Side-chain replacements in a nanobody directed at a bacterial carrier domain

The target was a carrier domain-containing protein from Burkholderiaceae, of which the sequence studied may be a single domain. Its site consisted mainly of the N-terminal helix and the loop following it. All structures and binding outcomes were computational predictions, and none came from an assay.

Target sequence: MTQHETLHADVAALVESVVLRLVRDDELLLETGLVDSVLAVEIVMGVEMQFGVRIPPTEIAEHLASVDALCAFIAANR

Starting nanobody: DVQLQASGGGSVQAGGSLRLSCVASQNISSFNQLGWYRQVPGSQRERVALIFGRITLYAGSVEGRFTISRDNAKNSIYLQMNNLKPEDSAVYYCRAKGSSSYWGQGTQVTVSS

Residues were numbered sequentially along each chain, without an antibody numbering scheme. All replacements were in the binder, and each mutant was compared with the parent sequence, the best design up to that point.

1. Replacing Leu50 with Arg, Ile55 with Met and Ala59 with Met rendered the binder far less potent in the prediction. In the parent, CDR2 residue Leu50 lay against target Leu22, while Ile55 and Ala59 only grazed target Leu20 and Leu22, respectively. The mutant had no reliable pose, though a charge beside the nonpolar Leu22 was a plausible liability.

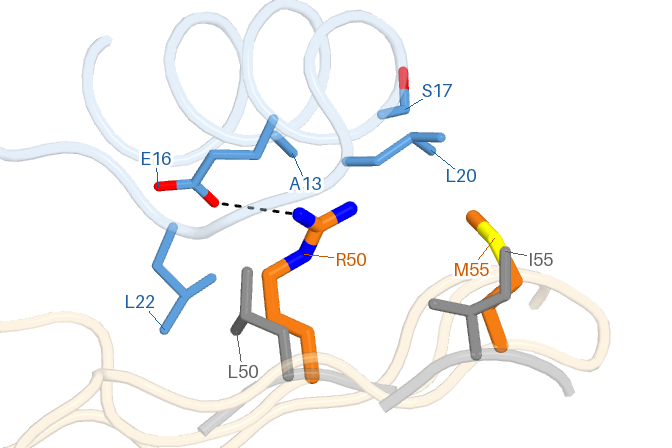
Leu50 to Arg and Ile55 to Met near target Glu16, Leu20 and Leu22, with old side chains gray, new ones orange and target residues blue. Throughout, dashed lines are the polar contacts of just the one model drawn; the text counts only contacts that most of the models share.

2. The mutant carrying Phe52 to Asn and Leu57 to His had much lower predicted affinity than the parent. Within CDR2, Phe52 had covered Ala13 and Ser17 of the target helix, and Leu57 had rested on Leu20, Arg21 and Leu22 of the target loop. Polar replacements may have weakened both patches, but no dependable complex emerged to show this.

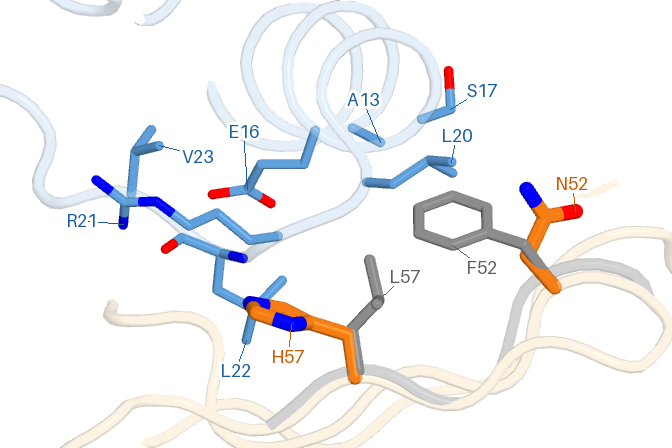
Phe52 to Asn and Leu57 to His, laid onto the earlier pose, with target Ala13, Ser17 and Leu20 to Val23.

3. For Phe52 to Ser, Leu57 to Met and Ala59 to Val, the computed outcome was strongly negative for binding. The mutant could not be placed with confidence. Met and Val kept the positions facing the target loop nonpolar, so suspicion fell on the loss of the ring over target Ala13, although that change was not isolated.

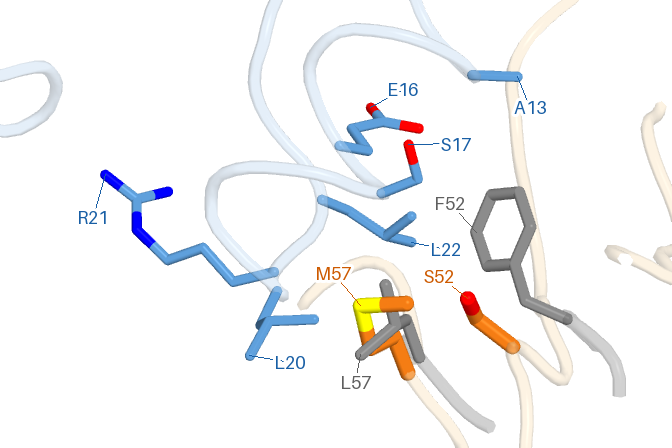
Phe52 to Ser and Leu57 to Met beside target Ala13, Ser17, Leu20 and Leu22.

4. As a result of Phe52 to Ser, Tyr58 to Glu and Arg95 to Leu, predicted affinity fell sharply. Arg95 of CDR3 had packed on target Ala9 and formed a salt bridge with target Asp10, which Leu could not reproduce. The ring at 52 was again absent, and an acid replaced Tyr58 at the fringe of target Leu22. The pose was too uncertain to separate these effects.

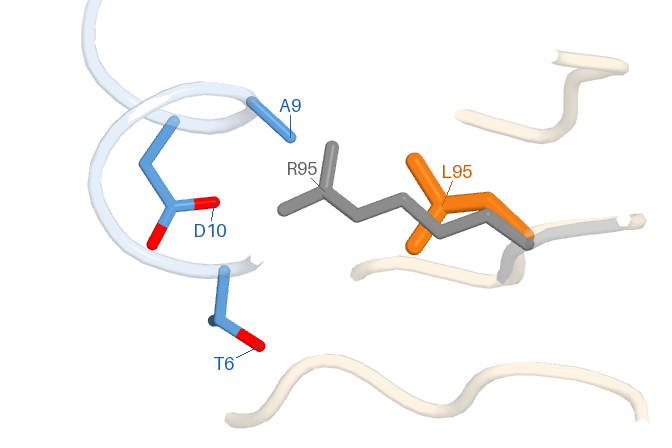
Arg95 to Leu, laid onto the earlier pose, with target Thr6, Ala9 and Asp10.

5. Changing Leu50 to Met and Phe52 to Tyr made the binder more potent in the model, and this mutant became the parent. Met50 retained the contact with target Leu22. Tyr52 still covered target Ala13 but exchanged target Ser17 for Glu16, to which it formed a hydrogen bond. Binder Arg47 and Leu57 also gained packing on Glu16, while framework residues Tyr37 and Gln44 lost contacts. Adding a hydroxyl while keeping the ring was a likely benefit, although Met50 may have contributed.

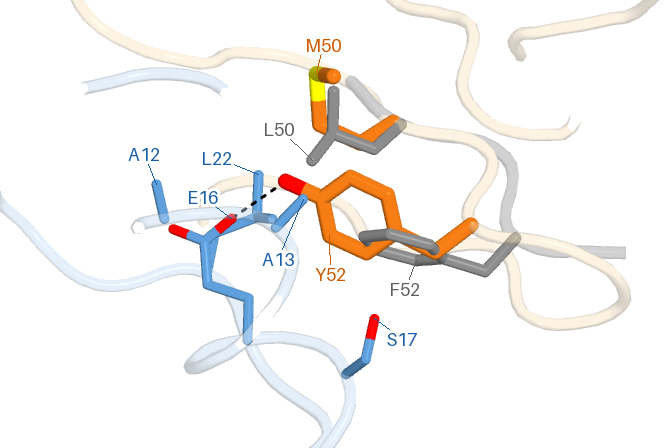
Leu50 to Met and Phe52 to Tyr with target Ala13, Glu16, Ser17 and Leu22.

6. With Leu57 to Lys, Tyr58 to Gln and Arg95 to Tyr, modelled affinity lay far below that of the new parent. Lys57 gained a hydrogen bond to the backbone of target Leu20 but lost the packing of Leu57 on target Glu16 and Leu22. Gln58, like Tyr, hardly reached Leu22. Tyr95 stayed on target Ala9 and bound target Asp10 through a hydrogen bond in place of the salt bridge. The new polar contacts may have been poor compensation for the lost packing.

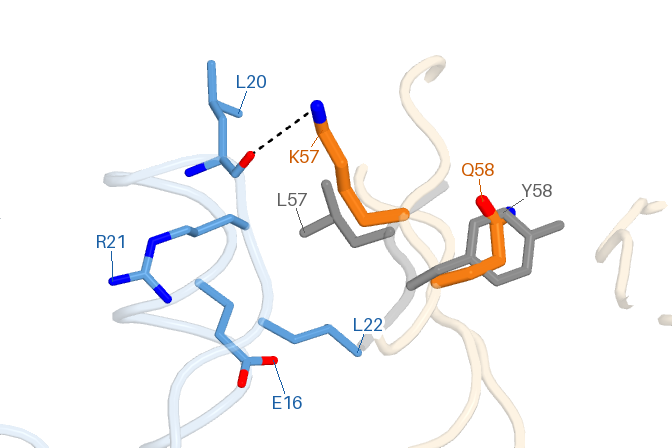
Leu57 to Lys and Tyr58 to Gln beside target Glu16, Leu20, Arg21 and Leu22.

7. The computed effect of Ile55 to Phe and Ser101 to Arg was markedly unfavorable. Both positions had been peripheral. Phe55 now packed on target Leu20, and Arg101 of CDR3 reached target Thr6 and formed a salt bridge with target Asp10. However, binder Lys97 lost its contact with Asp10, and Leu57 its contact with target Glu16. The larger side chains may have displaced useful interactions, though the contacts did not explain so large a decline.

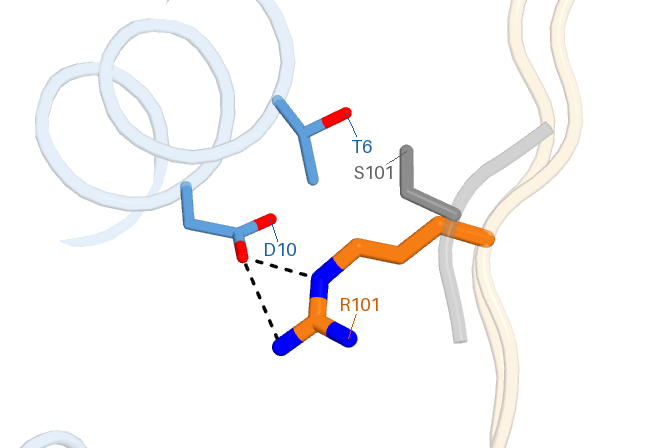
Ser101 to Arg with target Thr6 and Asp10.

8. Following Tyr52 to Asn and Lys97 to Glu, expected affinity dropped steeply, and no credible pose was found. Asn lacked the size and reach with which Tyr52 had covered target Ala13 and bonded to target Glu16. In CDR3, Glu put a negative charge where Lys97 had touched target Asp10, probably causing repulsion.

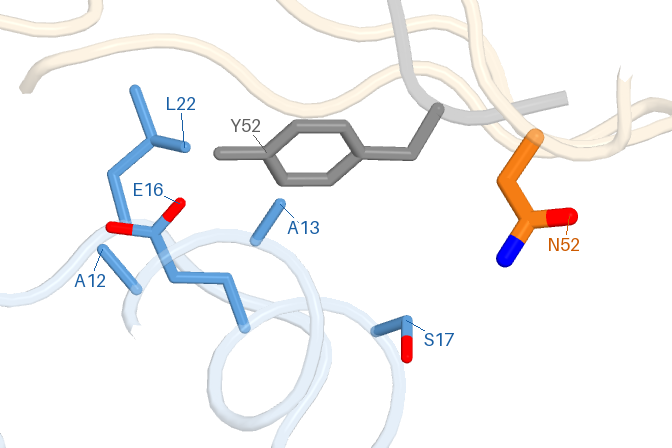
Tyr52 to Asn near target Ala13, Glu16 and Ser17.

9. Replacing Tyr52 with Lys, Ile55 with Met and Ala59 with Met left the binder much less potent by prediction. Lys could in principle have paired with target Glu16, but it offered no flat surface for target Ala13. No pose was trustworthy, and the two methionines, introduced at the edge of the interface as in the first mutant, could also have been responsible.

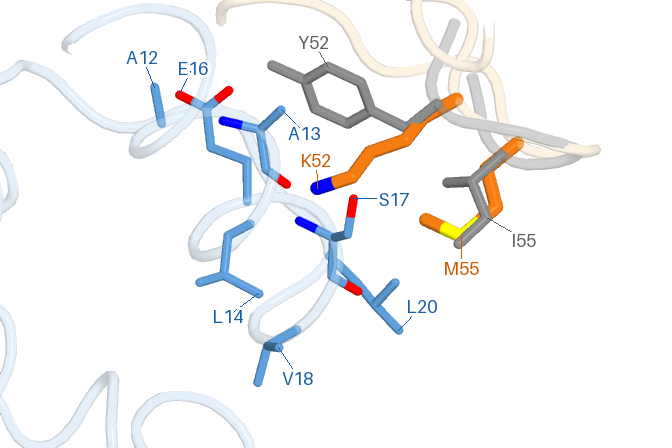
Tyr52 to Lys and Ile55 to Met, laid onto the earlier pose, with target Ala13, Glu16, Ser17 and Leu20.

10. The mutant combining Met50 to Phe, Ile55 to Val and Arg95 to Tyr had higher predicted affinity and was adopted as the parent. Phe50 kept the packing on target Leu22, which binder Tyr52 now joined, while Val55 made no lasting contact. Tyr95 only brushed target Ala9, and the salt bridge to target Asp10 was lost. However, Gln33 of CDR1 gained a hydrogen bond to Asp10, and framework Glu46 a salt bridge with target Arg24. Better enclosure of Leu22 may have helped, but no replacement could be credited alone. Tyr95 had also appeared in the much poorer sixth mutant, suggesting that its neighbors mattered.

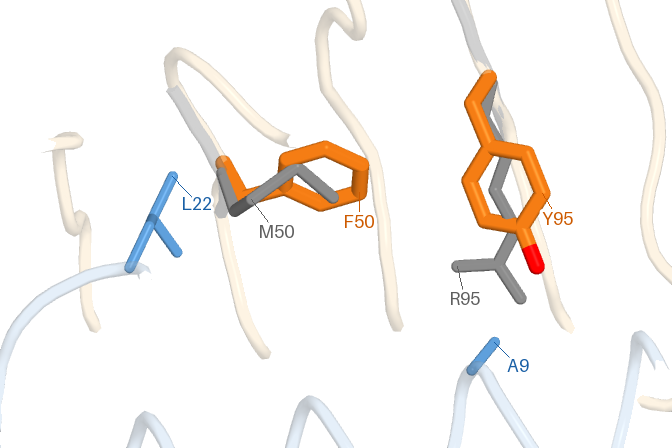
Met50 to Phe and Arg95 to Tyr with target Ala9 and Leu22, the old binder laid onto the new pose.

11. For Gln33 to Tyr and Tyr52 to Thr, the computed outcome was roughly flat, and the parent was retained. The pose shifted, and Tyr33 gave up the contacts of Gln33 with target Ala9 and Asp10 to pack on target Ala13 and hydrogen-bond to target Glu16. Thr52 bonded to target Ser17 instead. Tyr33 thus appeared to inherit the role of Tyr52, suggesting that this part of the helix favored an aromatic ring but could receive it from either position.

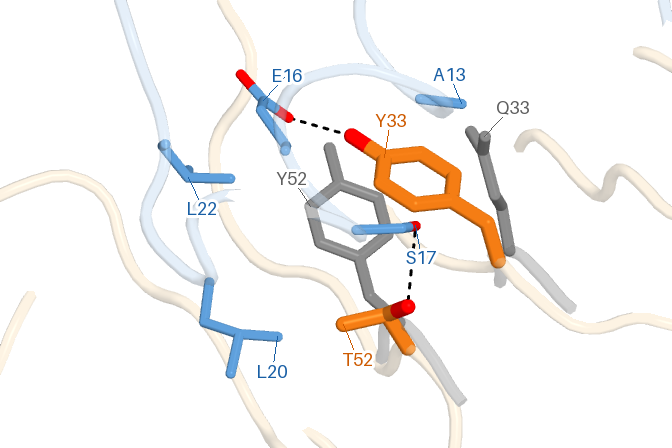
Gln33 to Tyr and Tyr52 to Thr with target Ala13, Glu16 and Ser17, the old binder laid onto the new pose.

12. As a result of Tyr52 to Asn, Leu57 to Ile and Ser101 to Asn, modelled affinity decreased greatly, and the placement became unreliable. Tyr52 and Leu57 had both packed on target Glu16 and Leu22, whereas Ser101 had been marginal. Here no substitute ring was supplied for the target helix, which may account for the contrast with the preceding mutant.

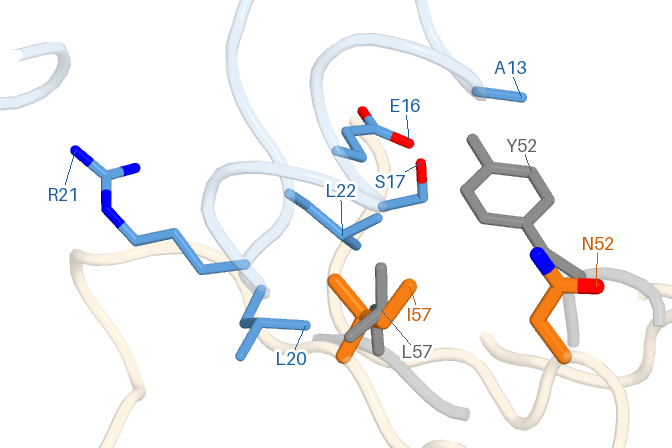
Tyr52 to Asn and Leu57 to Ile beside target Ala13, Glu16, Leu20 and Leu22.

13. Changing Leu57 to Ile and Lys97 to Gly rendered the binder far weaker in the prediction. Ile57 remained on the target loop but no longer reached target Glu16. Gly97 forfeited the packing of Lys on target Thr6 and Ala9 and its salt bridge with target Asp10. The pose moved, and the bonds from binder Gln33 to Asp10, Glu46 to target Arg24 and Arg47 to the target Val23 backbone disappeared. Lys97 may have anchored the arrangement, although Ile57 could have shared the blame.

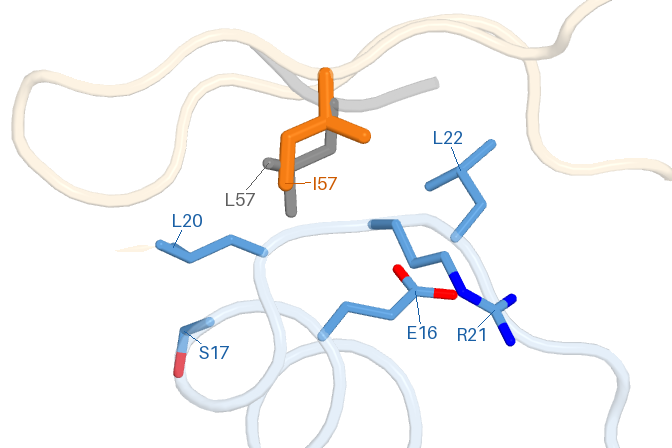
Leu57 to Ile with target Glu16, Leu20, Arg21 and Leu22.

14. The mutant with Phe50 to His and Ala59 to Trp showed greatly reduced predicted affinity and no well-defined pose. Both positions bordered target Leu22, Phe50 closely and Ala59 loosely. His offered this leucine a more polar ring, and Trp may have been too bulky beside the target loop.

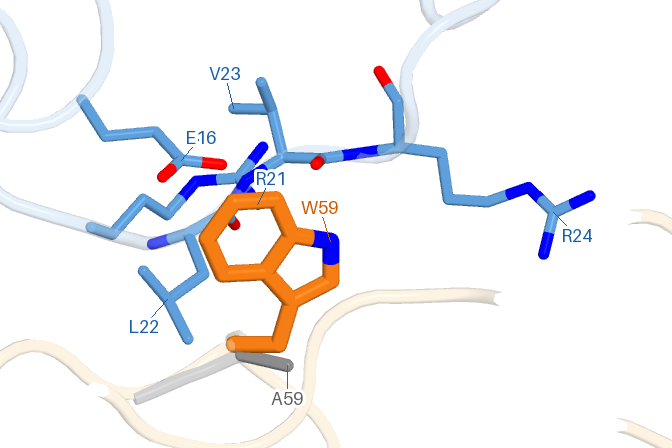
Ala59 to Trp, laid onto the earlier pose, with target Arg21 to Arg24.

15. Tyr58 to Glu with Tyr95 to Ile was computed to be strongly detrimental, and the binder could not be positioned reliably. Tyr58 had formed a backbone-to-backbone hydrogen bond with target Leu22, which Glu could also make, and Tyr95 had scarcely met target Ala9. These contacts did not explain the result. The rings may have supported the binder's own structure, or the acidic site may have disfavored Glu.

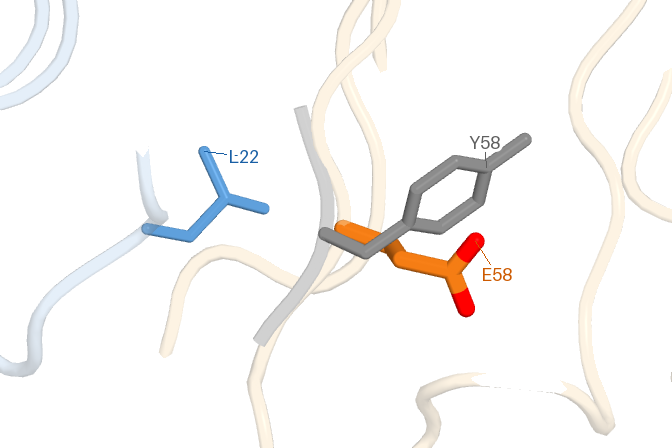
Tyr58 to Glu beside target Leu22.

16. With Tyr52 to Gln, Tyr58 to Ile and Tyr95 to Ile, expected affinity fell substantially, again without a convincing pose. Gln could donate a hydrogen bond to target Glu16 but could hardly match the packing of Tyr52 on target Ala13 and Leu22. The simultaneous loss of the other two tyrosines left the cause unresolved.

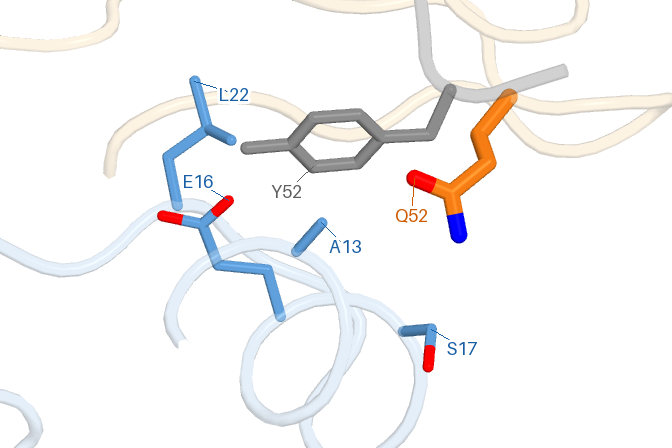
Tyr52 to Gln with target Ala13, Glu16, Ser17 and Leu22.

The tenth mutant was the best design overall, with far better predicted binding than the starting nanobody and a confidently modelled interface. Its net replacements were Leu50 to Phe, Phe52 to Tyr, Ile55 to Val and Arg95 to Tyr.

Final nanobody: DVQLQASGGGSVQAGGSLRLSCVASQNISSFNQLGWYRQVPGSQRERVAFIYGRVTLYAGSVEGRFTISRDNAKNSIYLQMNNLKPEDSAVYYCYAKGSSSYWGQGTQVTVSS

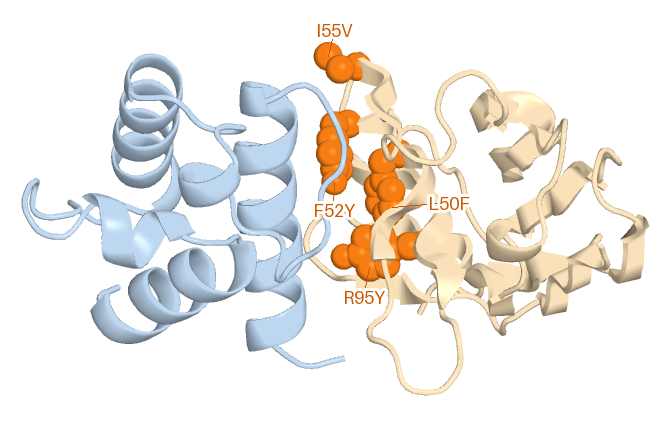
The final complex, with the target pale blue, the binder pale orange and side chains differing from the start as orange spheres.

Taken together, the predictions favored nonpolar packing around target Leu20 and Leu22, supplied by binder Phe50 and Leu57, and a tyrosine over target Ala13 that hydrogen-bonded to Glu16, supplied from position 52 or alternatively 33. At target Asp10 they favored a positive charge and a hydrogen-bond donor, here binder Lys97 and Gln33. The framework completed the interface: Arg47 paired with target Glu16 and Asp25, Glu46 paired with target Arg24, and Trp103 packed on target Met1 and Glu5. Since replacements were always combined, the cautions remained inferences. The predictions argued against removing the ring at 52 without a substitute, placing polar or charged residues at 50 or 57, losing the charge at 97, replacing Tyr58, or enlarging the peripheral residues at 55, 59 and 101.